The target is a tetratricopeptide repeat protein from Phycisphaerae.

Target sequence: MSERIEQLQKLLETDPNDPFCLYGLAQEYGKEDDHEQAVAWYDRTLEADANYCYAYYHKAKSLDELDRTEEARETLERGIERAQAVGDEKALGELAGYLDALT

Starting binder sequence: SEPLPSLEELLEAARLLRKYAREEIAEMRRDPEVGSFLIDDAKEAHEDRLSPIIEALERRIEEAAQ

Predicted structure:
């Protein structure tokens, strides 16, 4: 658990805006149930790559765990918009399905 | 502040992350609630991101040793 965070932090030191490392950190904090940190690192991921469709899905999941459901819906709506813009039909379906489940 | 990791430290980190990702994917495949979207997410991070990083680091270390 903390080993994965340490390894990701090493990679991030050489490329501070690598969306893979930022996304990986967000996922590790989510696995630790530290959803506040997870959301923060998903935000960093999306700043580096606004089309990282998986990040919208998992950010919304962490927000929902924090009982911030309105923010989760807004995140999914943004992700749907980006998935449509890049033509990612699989992500679009998953994001729309999750949004429907929250509505 | 902290010095940057060596190429060998970066390679070890990337290899460990790949190992963990493979173990996680194996667990996900055994869980009937985990759909293809999440499995593809993990596989893309593992194969599309980590494997090229590892290969690049291996080449840089080989070149430095010449």
């Amino acid at each position: 658990m903390s080993e994965r965070i340490e390894q990701l932090q090493k990679l991030l030191e050489t490329d501070p805006n690598d969306p893979f490392c930022l996304y990986g950190l967000a996922q590790e904090y989510g696995k630790e149930d530290d959803h506040e940190q997870a959301v923060a690192w998903y935000d960093r991921t999306l700043e580096a790559d606004a089309n990282y469709c998986y990040a919208y899905y998992h950010k919304a999941k962490s927000l929902d765990e924090l009982d911030r459901t309105e923010e989760a819906r807004e995140t999914l709506e943004r992700g749907i918009e980006r998935a449509q813009a890049v033509g990612d039909e699989k992500a679009l379906g998953e994001l729309a399905g999750y949004l429907d489940a929250l509505t | 502040s902290e010095p940057l990791p060596s190429l060998e430290e970066l390679l070890e980190a990337a290899r460990l992350l790949r190992k963990y990702a493979r173990e996680e994917i194996a667990e996900m495949r055994r869980d009937p609630e985990v759909g293809s979207f999440l499995i593809d997410d993990a596989k893309e991070a593992h194969e599309d991101r980590l494997s090229p990083i590892i290969e690049a680091l291996e080449r840089r270390i080989e070149e430095a040793a010449q």

All structures here are computed rather than measured, so every effect on binding is a prediction.

## Glutamate 24

The starting binder is the first template, and its E24, in the first helix, forms a salt bridge with the target's K31. What happens when E24A takes the charge away?

Predicted binding is much weaker, and the binder can no longer be placed reliably on the target. Alanine cannot pair with lysine, so the salt bridge is probably an important anchor. E24 stays.

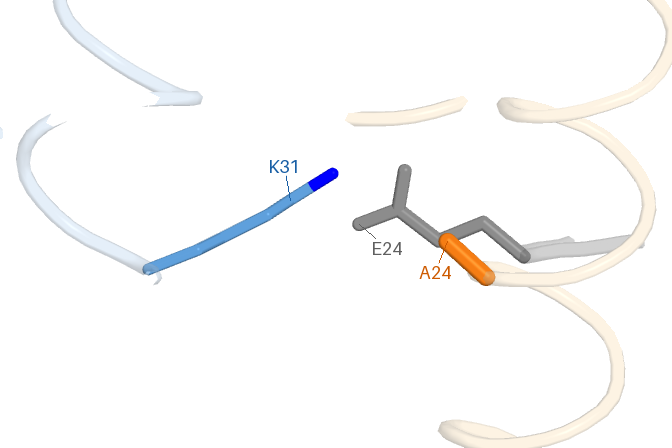
E24A near the target's K31, with the old side chain in gray, the new one in orange and target residues in blue. Here and below, any dashes link polar atoms that lie close in one sampled model; the description keeps to bonds found in a majority of the models.

## Tyrosine 20

Also in the first helix, Y20 hydrogen-bonds to the target's E3 and lies against its R4. Can glutamine do the same work in Y20Q?

The edit is computed to be unfavorable, and the binder's position becomes uncertain. Glutamine can form hydrogen bonds but has no ring to lay against an arginine, which may be what is missing. The template keeps Y20.

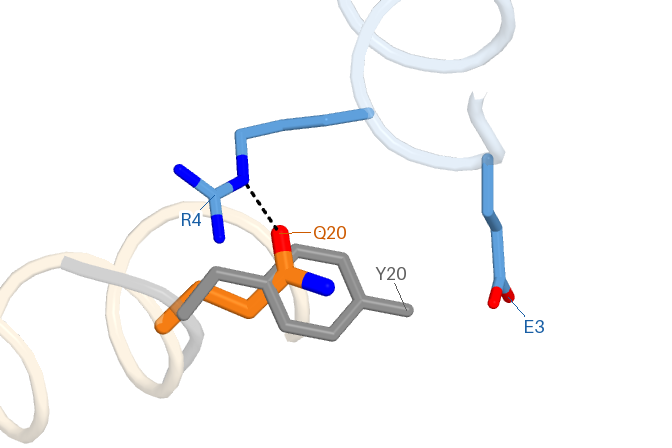
Y20Q beside the target's E3 and R4.

## Leucine 16

One helical turn earlier, the binder's L16 rests against the target's Q7. What does trimming it with L16A do?

The modelled interaction gets much stronger, and this design becomes the template. A16 only grazes Q7, and the binder's F37 loses contact with the target's K90, so added contact does not explain the gain. Perhaps a small side chain lets the helix settle more comfortably beside the polar Q7.

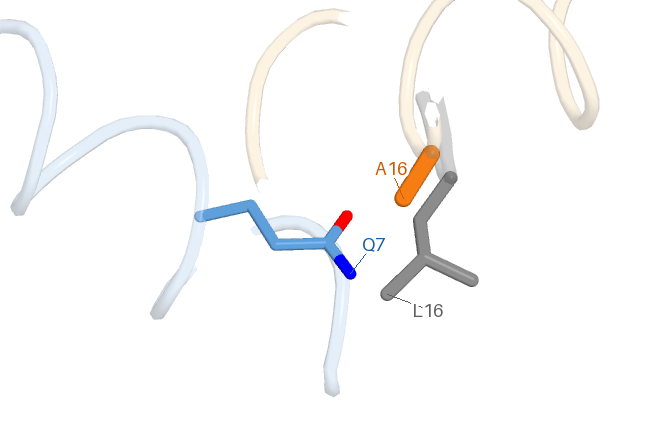
L16A next to the target's Q7.

## Positions 16 and 50

The binder's A16 just reaches the target's Q7, while L50, in the second helix, sits against the target's F20. How does A16L+L50Y fare, with both side chains enlarged?

It scores far below the template, with no dependable binding arrangement, and is dropped. Restoring leucine undoes the previous step's gain and could account for much of the loss, so the effect of tyrosine is unknown.

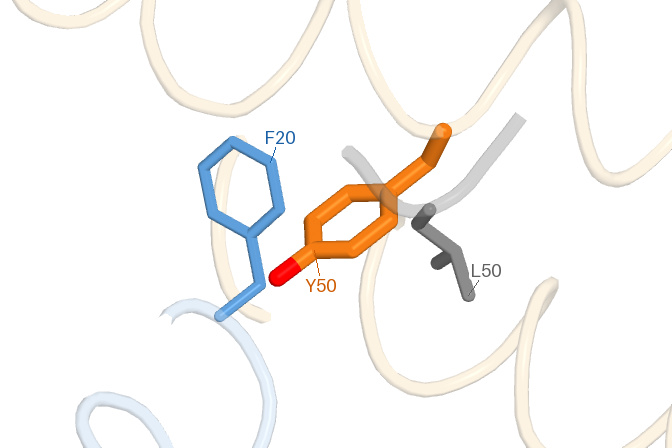
L50Y with the target's F20.

## Positions 20 and 49

In the template, Y20 leans on the target's R4. The binder's R49 lies against the target's F20 and Y52 and forms a salt bridge with its D49. What follows from Y20V+R49K?

The pair is strongly disfavored by the calculation, which finds no convincing placement. Valine removes the ring at position 20, and lysine keeps the charge but lacks arginine's flat end, which suits aromatic neighbors. Either could be responsible, and neither is kept.

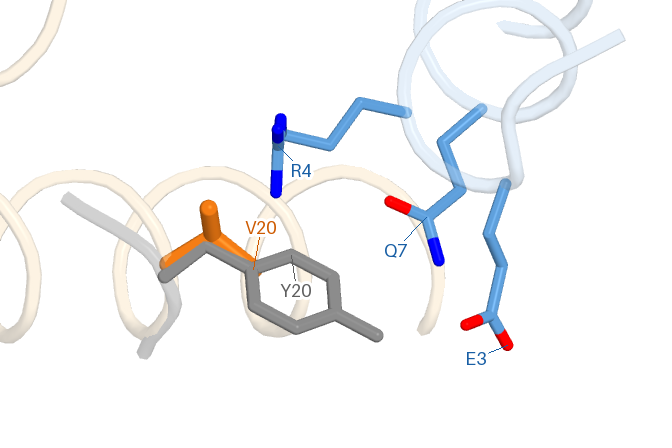
Y20V, laid onto the earlier design's pose, with the target's E3, R4 and Q7.

## Positions 16 and 37

The binder's A16 brushes the target's Q7, and F37, in the second helix, nestles against the target's Y54, Y57 and E94. What if A16S+F37H makes both more polar?

Predicted binding is far weaker and the modelled complex is unreliable, so the template stands. Histidine may be a poor match for the target's tyrosines, and serine supports a helix less well than alanine. This step cannot separate the two effects.

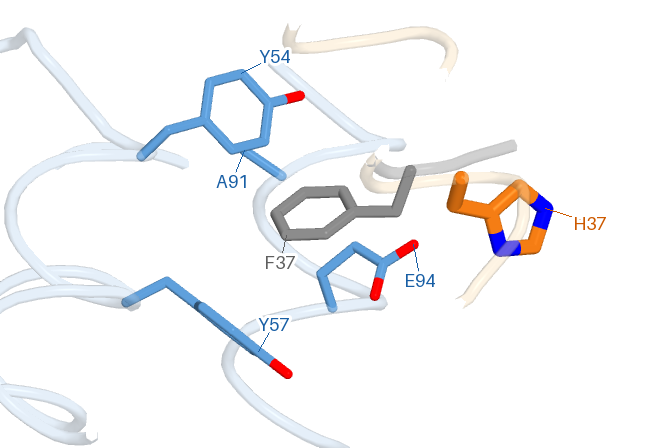
F37H among the target's Y54, Y57, A91 and E94.

## Positions 4 and 41

L4, in the binder's opening loop, has only a glancing contact with the target's E13. D41, in the second helix, hydrogen-bonds to the target's Y23 and H58, rests against Y23 and Y54, and also makes a backbone hydrogen bond with Y54. Where does L4P+D41E lead?

The combination is computed to be highly unfavorable and is set aside. Yet P4 still skims E13, and E41 keeps the old partners while adding a hydrogen bond to the target's Q27. The binder's F37 regains the target's K90, while R49 loses the target's Y52. These contacts do not explain so large a loss.

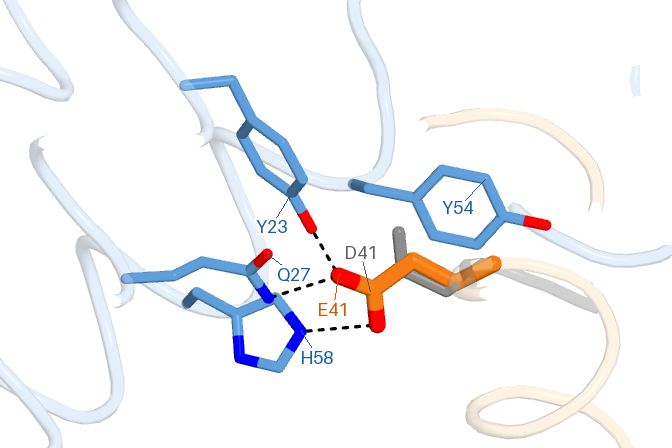
D41E with the target's Y23, Q27, Y54 and H58.

## Positions 40 and 53

Along the second helix, D40 forms a salt bridge with the target's K90, and I53 touches the target's F20. What comes of D40E+I53K?

Predicted binding is stronger, and both edits enter the template. E40 only lightly touches the target's Y54 and K90, whereas K53 forms salt bridges with D15 and D18 in a target loop. Matching that acidic patch with a positive charge is a plausible reason, though this step alone cannot assign the credit.

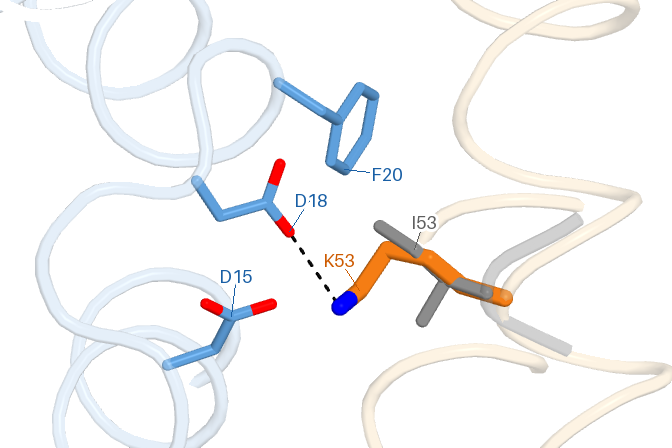
I53K near the target's D15, D18 and F20.

## Leucine 10

Early in the first helix, the binder's L10 lies against the target's K10, L11 and T14. How does a polar side chain do here, in L10Q?

It scores above the template and is carried forward. Q10 still rests against L11 and T14 and now hydrogen-bonds to T14. Nearby, the binder's P5 picks up contact with T14, and its A13 with L11. Glutamine probably suits this partly polar surface because its stem can pack while its amide pairs with the threonine.

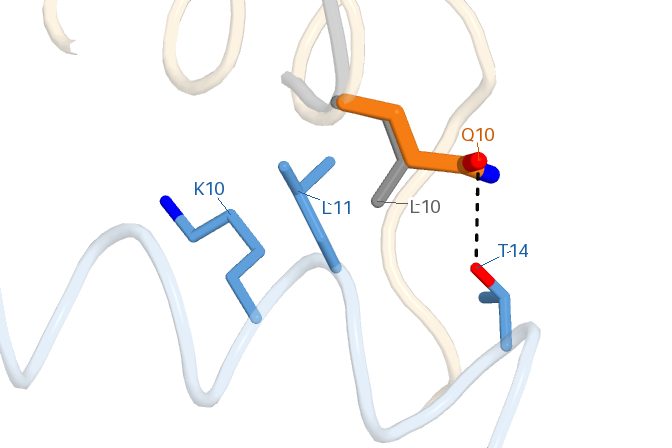
L10Q with the target's K10, L11 and T14.

## The charge at 40

In the current template, E40 lies against the target's K90 and forms a salt bridge with it. What is the effect of neutralizing it with E40Q?

Predicted binding is about the same. Q40 loses the bridge and makes only faint contact with the target's Y54, which suggests that this charge pair contributes little. The template keeps E40.

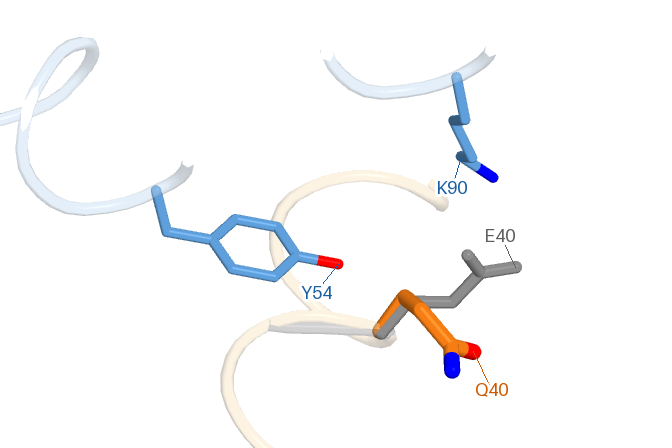
E40Q near the target's Y54 and K90.

## The length at 40

E40D keeps the charge that pairs with the target's K90 but shortens the side chain. Does the length matter?

The calculation has no clear preference, and E40 remains. D40 also bridges to K90, and the binder's F37 gains contact with the target's A91. Since this edit reverses D40E at no evident cost, the gain from D40E+I53K most likely comes from the lysine.

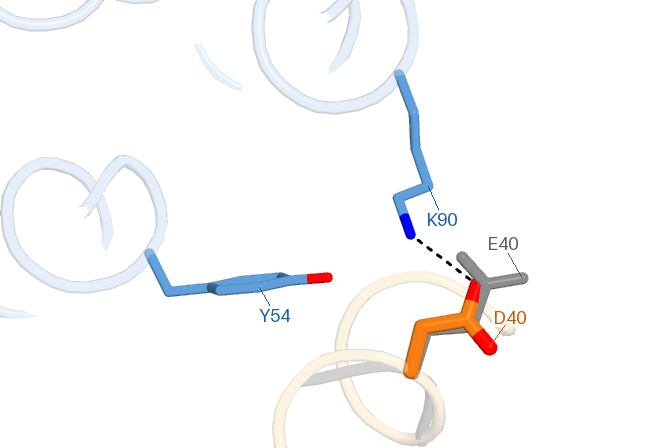
E40D near the target's Y54 and K90.

## Glutamate 44

One turn further along, the binder's E44 rests on the target's Y54 and hydrogen-bonds to it. What does the shorter acid in E44D change?

The modelled interaction is essentially unchanged. D44 keeps both the packing and the hydrogen bond, so either acid seems able to reach the tyrosine. With nothing gained, the template retains E44.

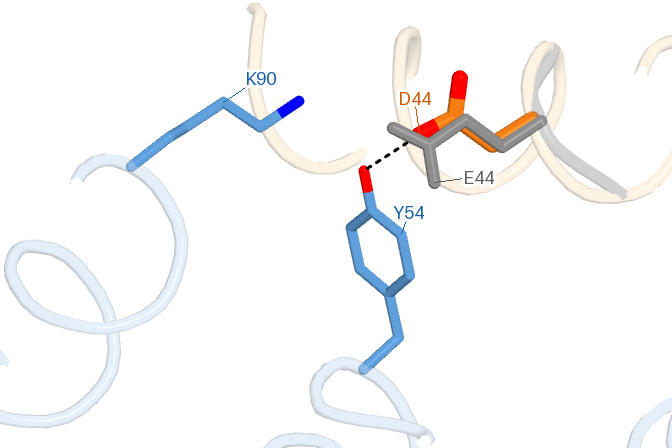
E44D with the target's Y54 and K90.

## Positions 37 and 41

The binder's F37 sits against the target's Y54, Y57 and E94, while D41 hydrogen-bonds to the target's Y23 and H58 and touches Y23 and Y54. How does the interface respond when F37Y+D41E extends each a little?

The modelled interaction gets weaker, and the pair is discarded. Y37 contacts K90 and E94 but leaves both tyrosines, and E41 loses the bond to H58. Elsewhere, the binder's A45 moves from the target's F20 to Y23, and the binder's Y20 loses a hydrogen bond it makes to the target's K31 in this template. The longer side chains may shift the whole binder, though neither can be blamed alone.

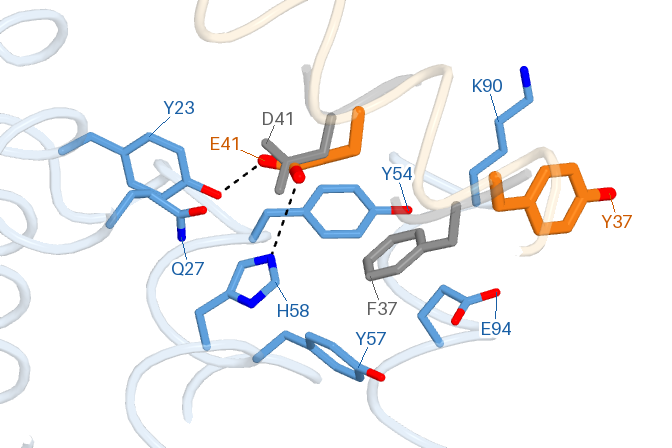
F37Y+D41E amid the target's Y23, Q27, Y54, Y57, H58, K90 and E94.

## A ring at 44

The binder's E44 hydrogen-bonds to the target's Y54 and lies against it. What happens when E44Y offers that tyrosine another ring?

The edit is disfavored by the calculation and is not adopted. Y44 touches the target's Y52 as well as Y54, but the hydrogen bond is gone. Both acids make that bond, and it appears to be worth more than the added aromatic contact.

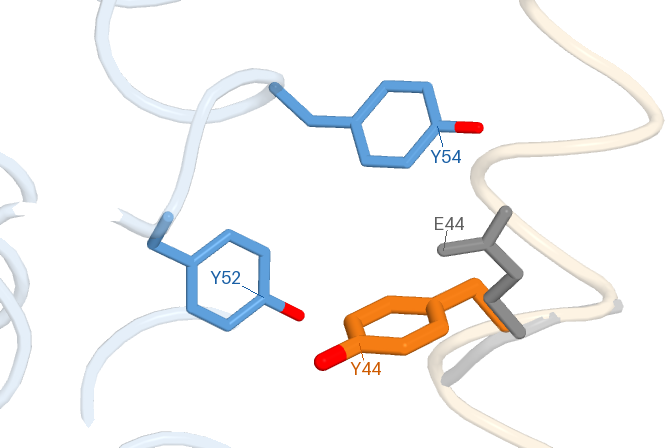
E44Y against the target's Y52 and Y54.

## Lysine 53

The template's K53 forms salt bridges with the target's D15 and D18 and lies along its L11. What does K53I, on its own, do?

Predicted binding is much weaker. I53 returns to the target's F20, and the salt bridges disappear. This step isolates position 53 and supports the inference that pairing with the acidic loop is worth far more than isoleucine's hydrophobic contact. K53 stays.

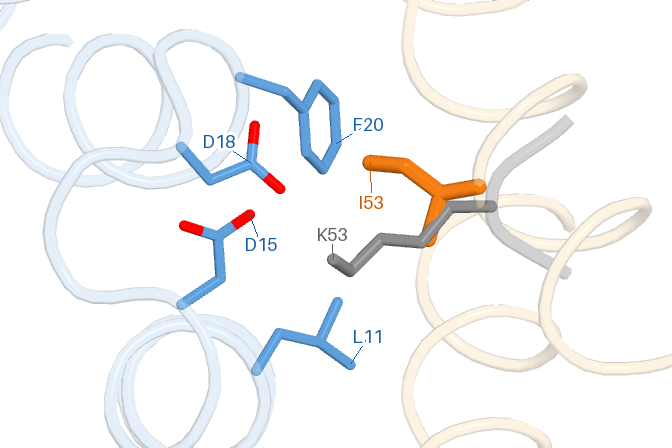
K53I with the target's L11, D15, D18 and F20.

## Positions 37 and 53

The binder's F37 contacts the target's Y54, Y57 and E94, and K53 pairs with the target's D15 and D18. What if F37R+K53I moves the positive charge from one site to the other?

The design scores far below the template and has no trustworthy placement, so it is dropped. K53I alone already causes a large loss. Arginine evidently does not make up for it, but its own effect cannot be read from this step.

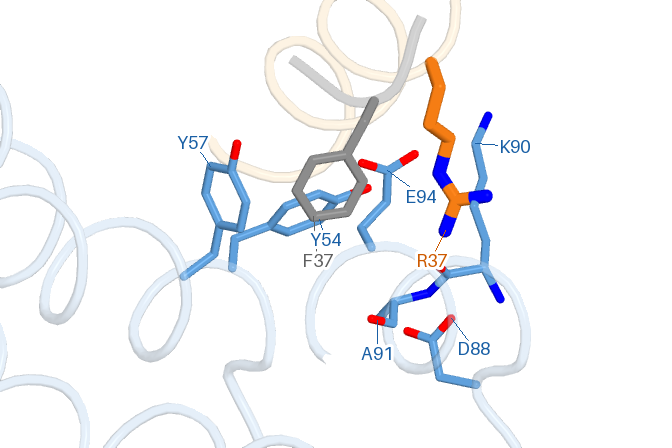
F37R, laid onto the earlier design's pose, with the target's Y54, Y57, D88, K90, A91 and E94.

## Serine 36

Near the start of the second helix, S36 hydrogen-bonds to the target's K90. S36T keeps the hydroxyl and adds a methyl group, so what does that do?

The edit is computed to be roughly neutral, and S36 is retained. T36 loses the hydrogen bond and hardly reaches K90. As at position 40, a polar link to this flexible lysine seems dispensable.

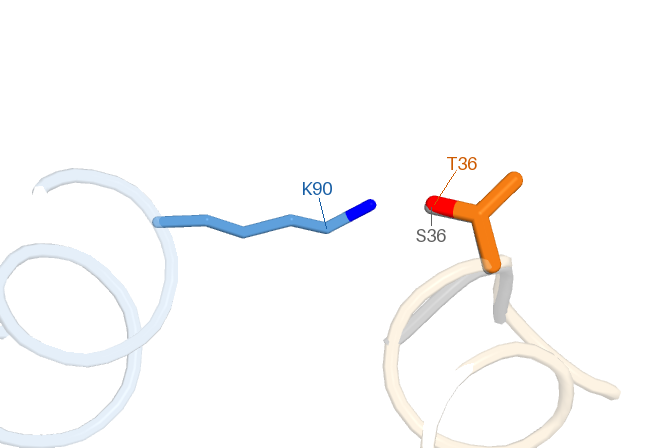
S36T beside the target's K90.

## Another ring at 20

The template's Y20 rests against the target's R4 and hydrogen-bonds to its K31. How does histidine compare, in Y20H?

It scores about level with the template, which keeps Y20. H20 gives up the bond to K31 but both lies against R4 and hydrogen-bonds to it. Given the earlier loss with glutamine, a flat ring beside the arginine may be what this position needs.

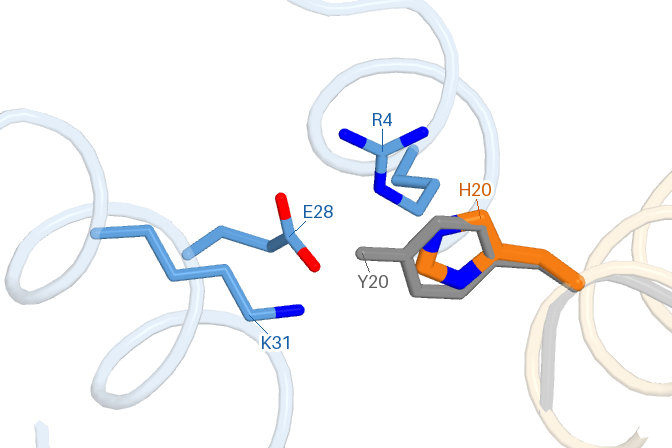
Y20H with the target's R4, E28 and K31.

## Positions 13 and 50

The binder's A13 fits against the target's Q7 and L11, and its L50 against the target's F20. What is the result of making both acidic with A13D+L50E?

The pair is computed to be very unfavorable, leaves the binder's position in doubt, and is not kept. Each edit puts a charge against a hydrophobic side chain, where shedding water is likely to be costly. Either or both could cause the loss.

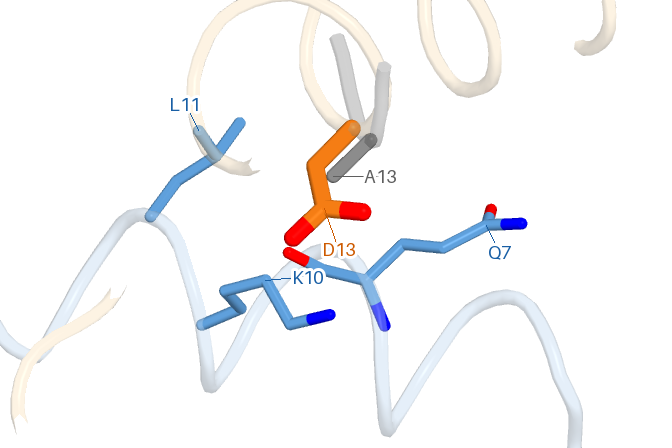
A13D, laid onto the earlier design's pose, with the target's Q7, K10 and L11.

## What this target wants

The best design overall carries L10Q+L16A+D40E+I53K. Its predicted binding is much stronger than that of the starting binder, and its interface is modelled with confidence.

Final binder sequence: SEPLPSLEEQLEAARALRKYAREEIAEMRRDPEVGSFLIEDAKEAHEDRLSPKIEALERRIEEAAQ

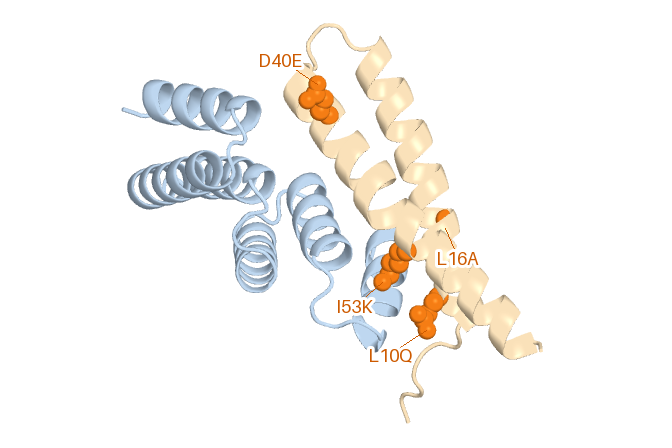
The final complex, with the target in pale blue, the binder in pale orange and the side chains that differ from the start as orange spheres.

On the binder's first helix, the predictions favor glutamine at 10 to hydrogen-bond with the target's T14, alanine rather than leucine at 16 beside Q7, a tyrosine or histidine ring at 20 against R4, and glutamate at 24 to pair with K31. The binder's L17 also lies against the target's R4, Q7 and L8, but is never varied.

On the second helix, they favor lysine at 53 for the target's D15 and D18, and an acid of either length at 44 for Y54. Positions 36 and 40, facing the target's K90, tolerate the similar side chains tried. The best design also keeps F37 against the target's Y54 and Y57, D41 bonded to Y23 and H58, R49 and L50 around F20, and A13 against L11. These are changed only in paired edits, all disfavored, so keeping them is prudent although their separate importance is unproven.

The predictions argue against removing the charges at 24 or 53, restoring leucine at 16, using glutamine at 20, or trading the hydrogen bond at 44 for a bulky ring. Less certainly, they also argue against placing acids on the target's hydrophobic L11 and F20.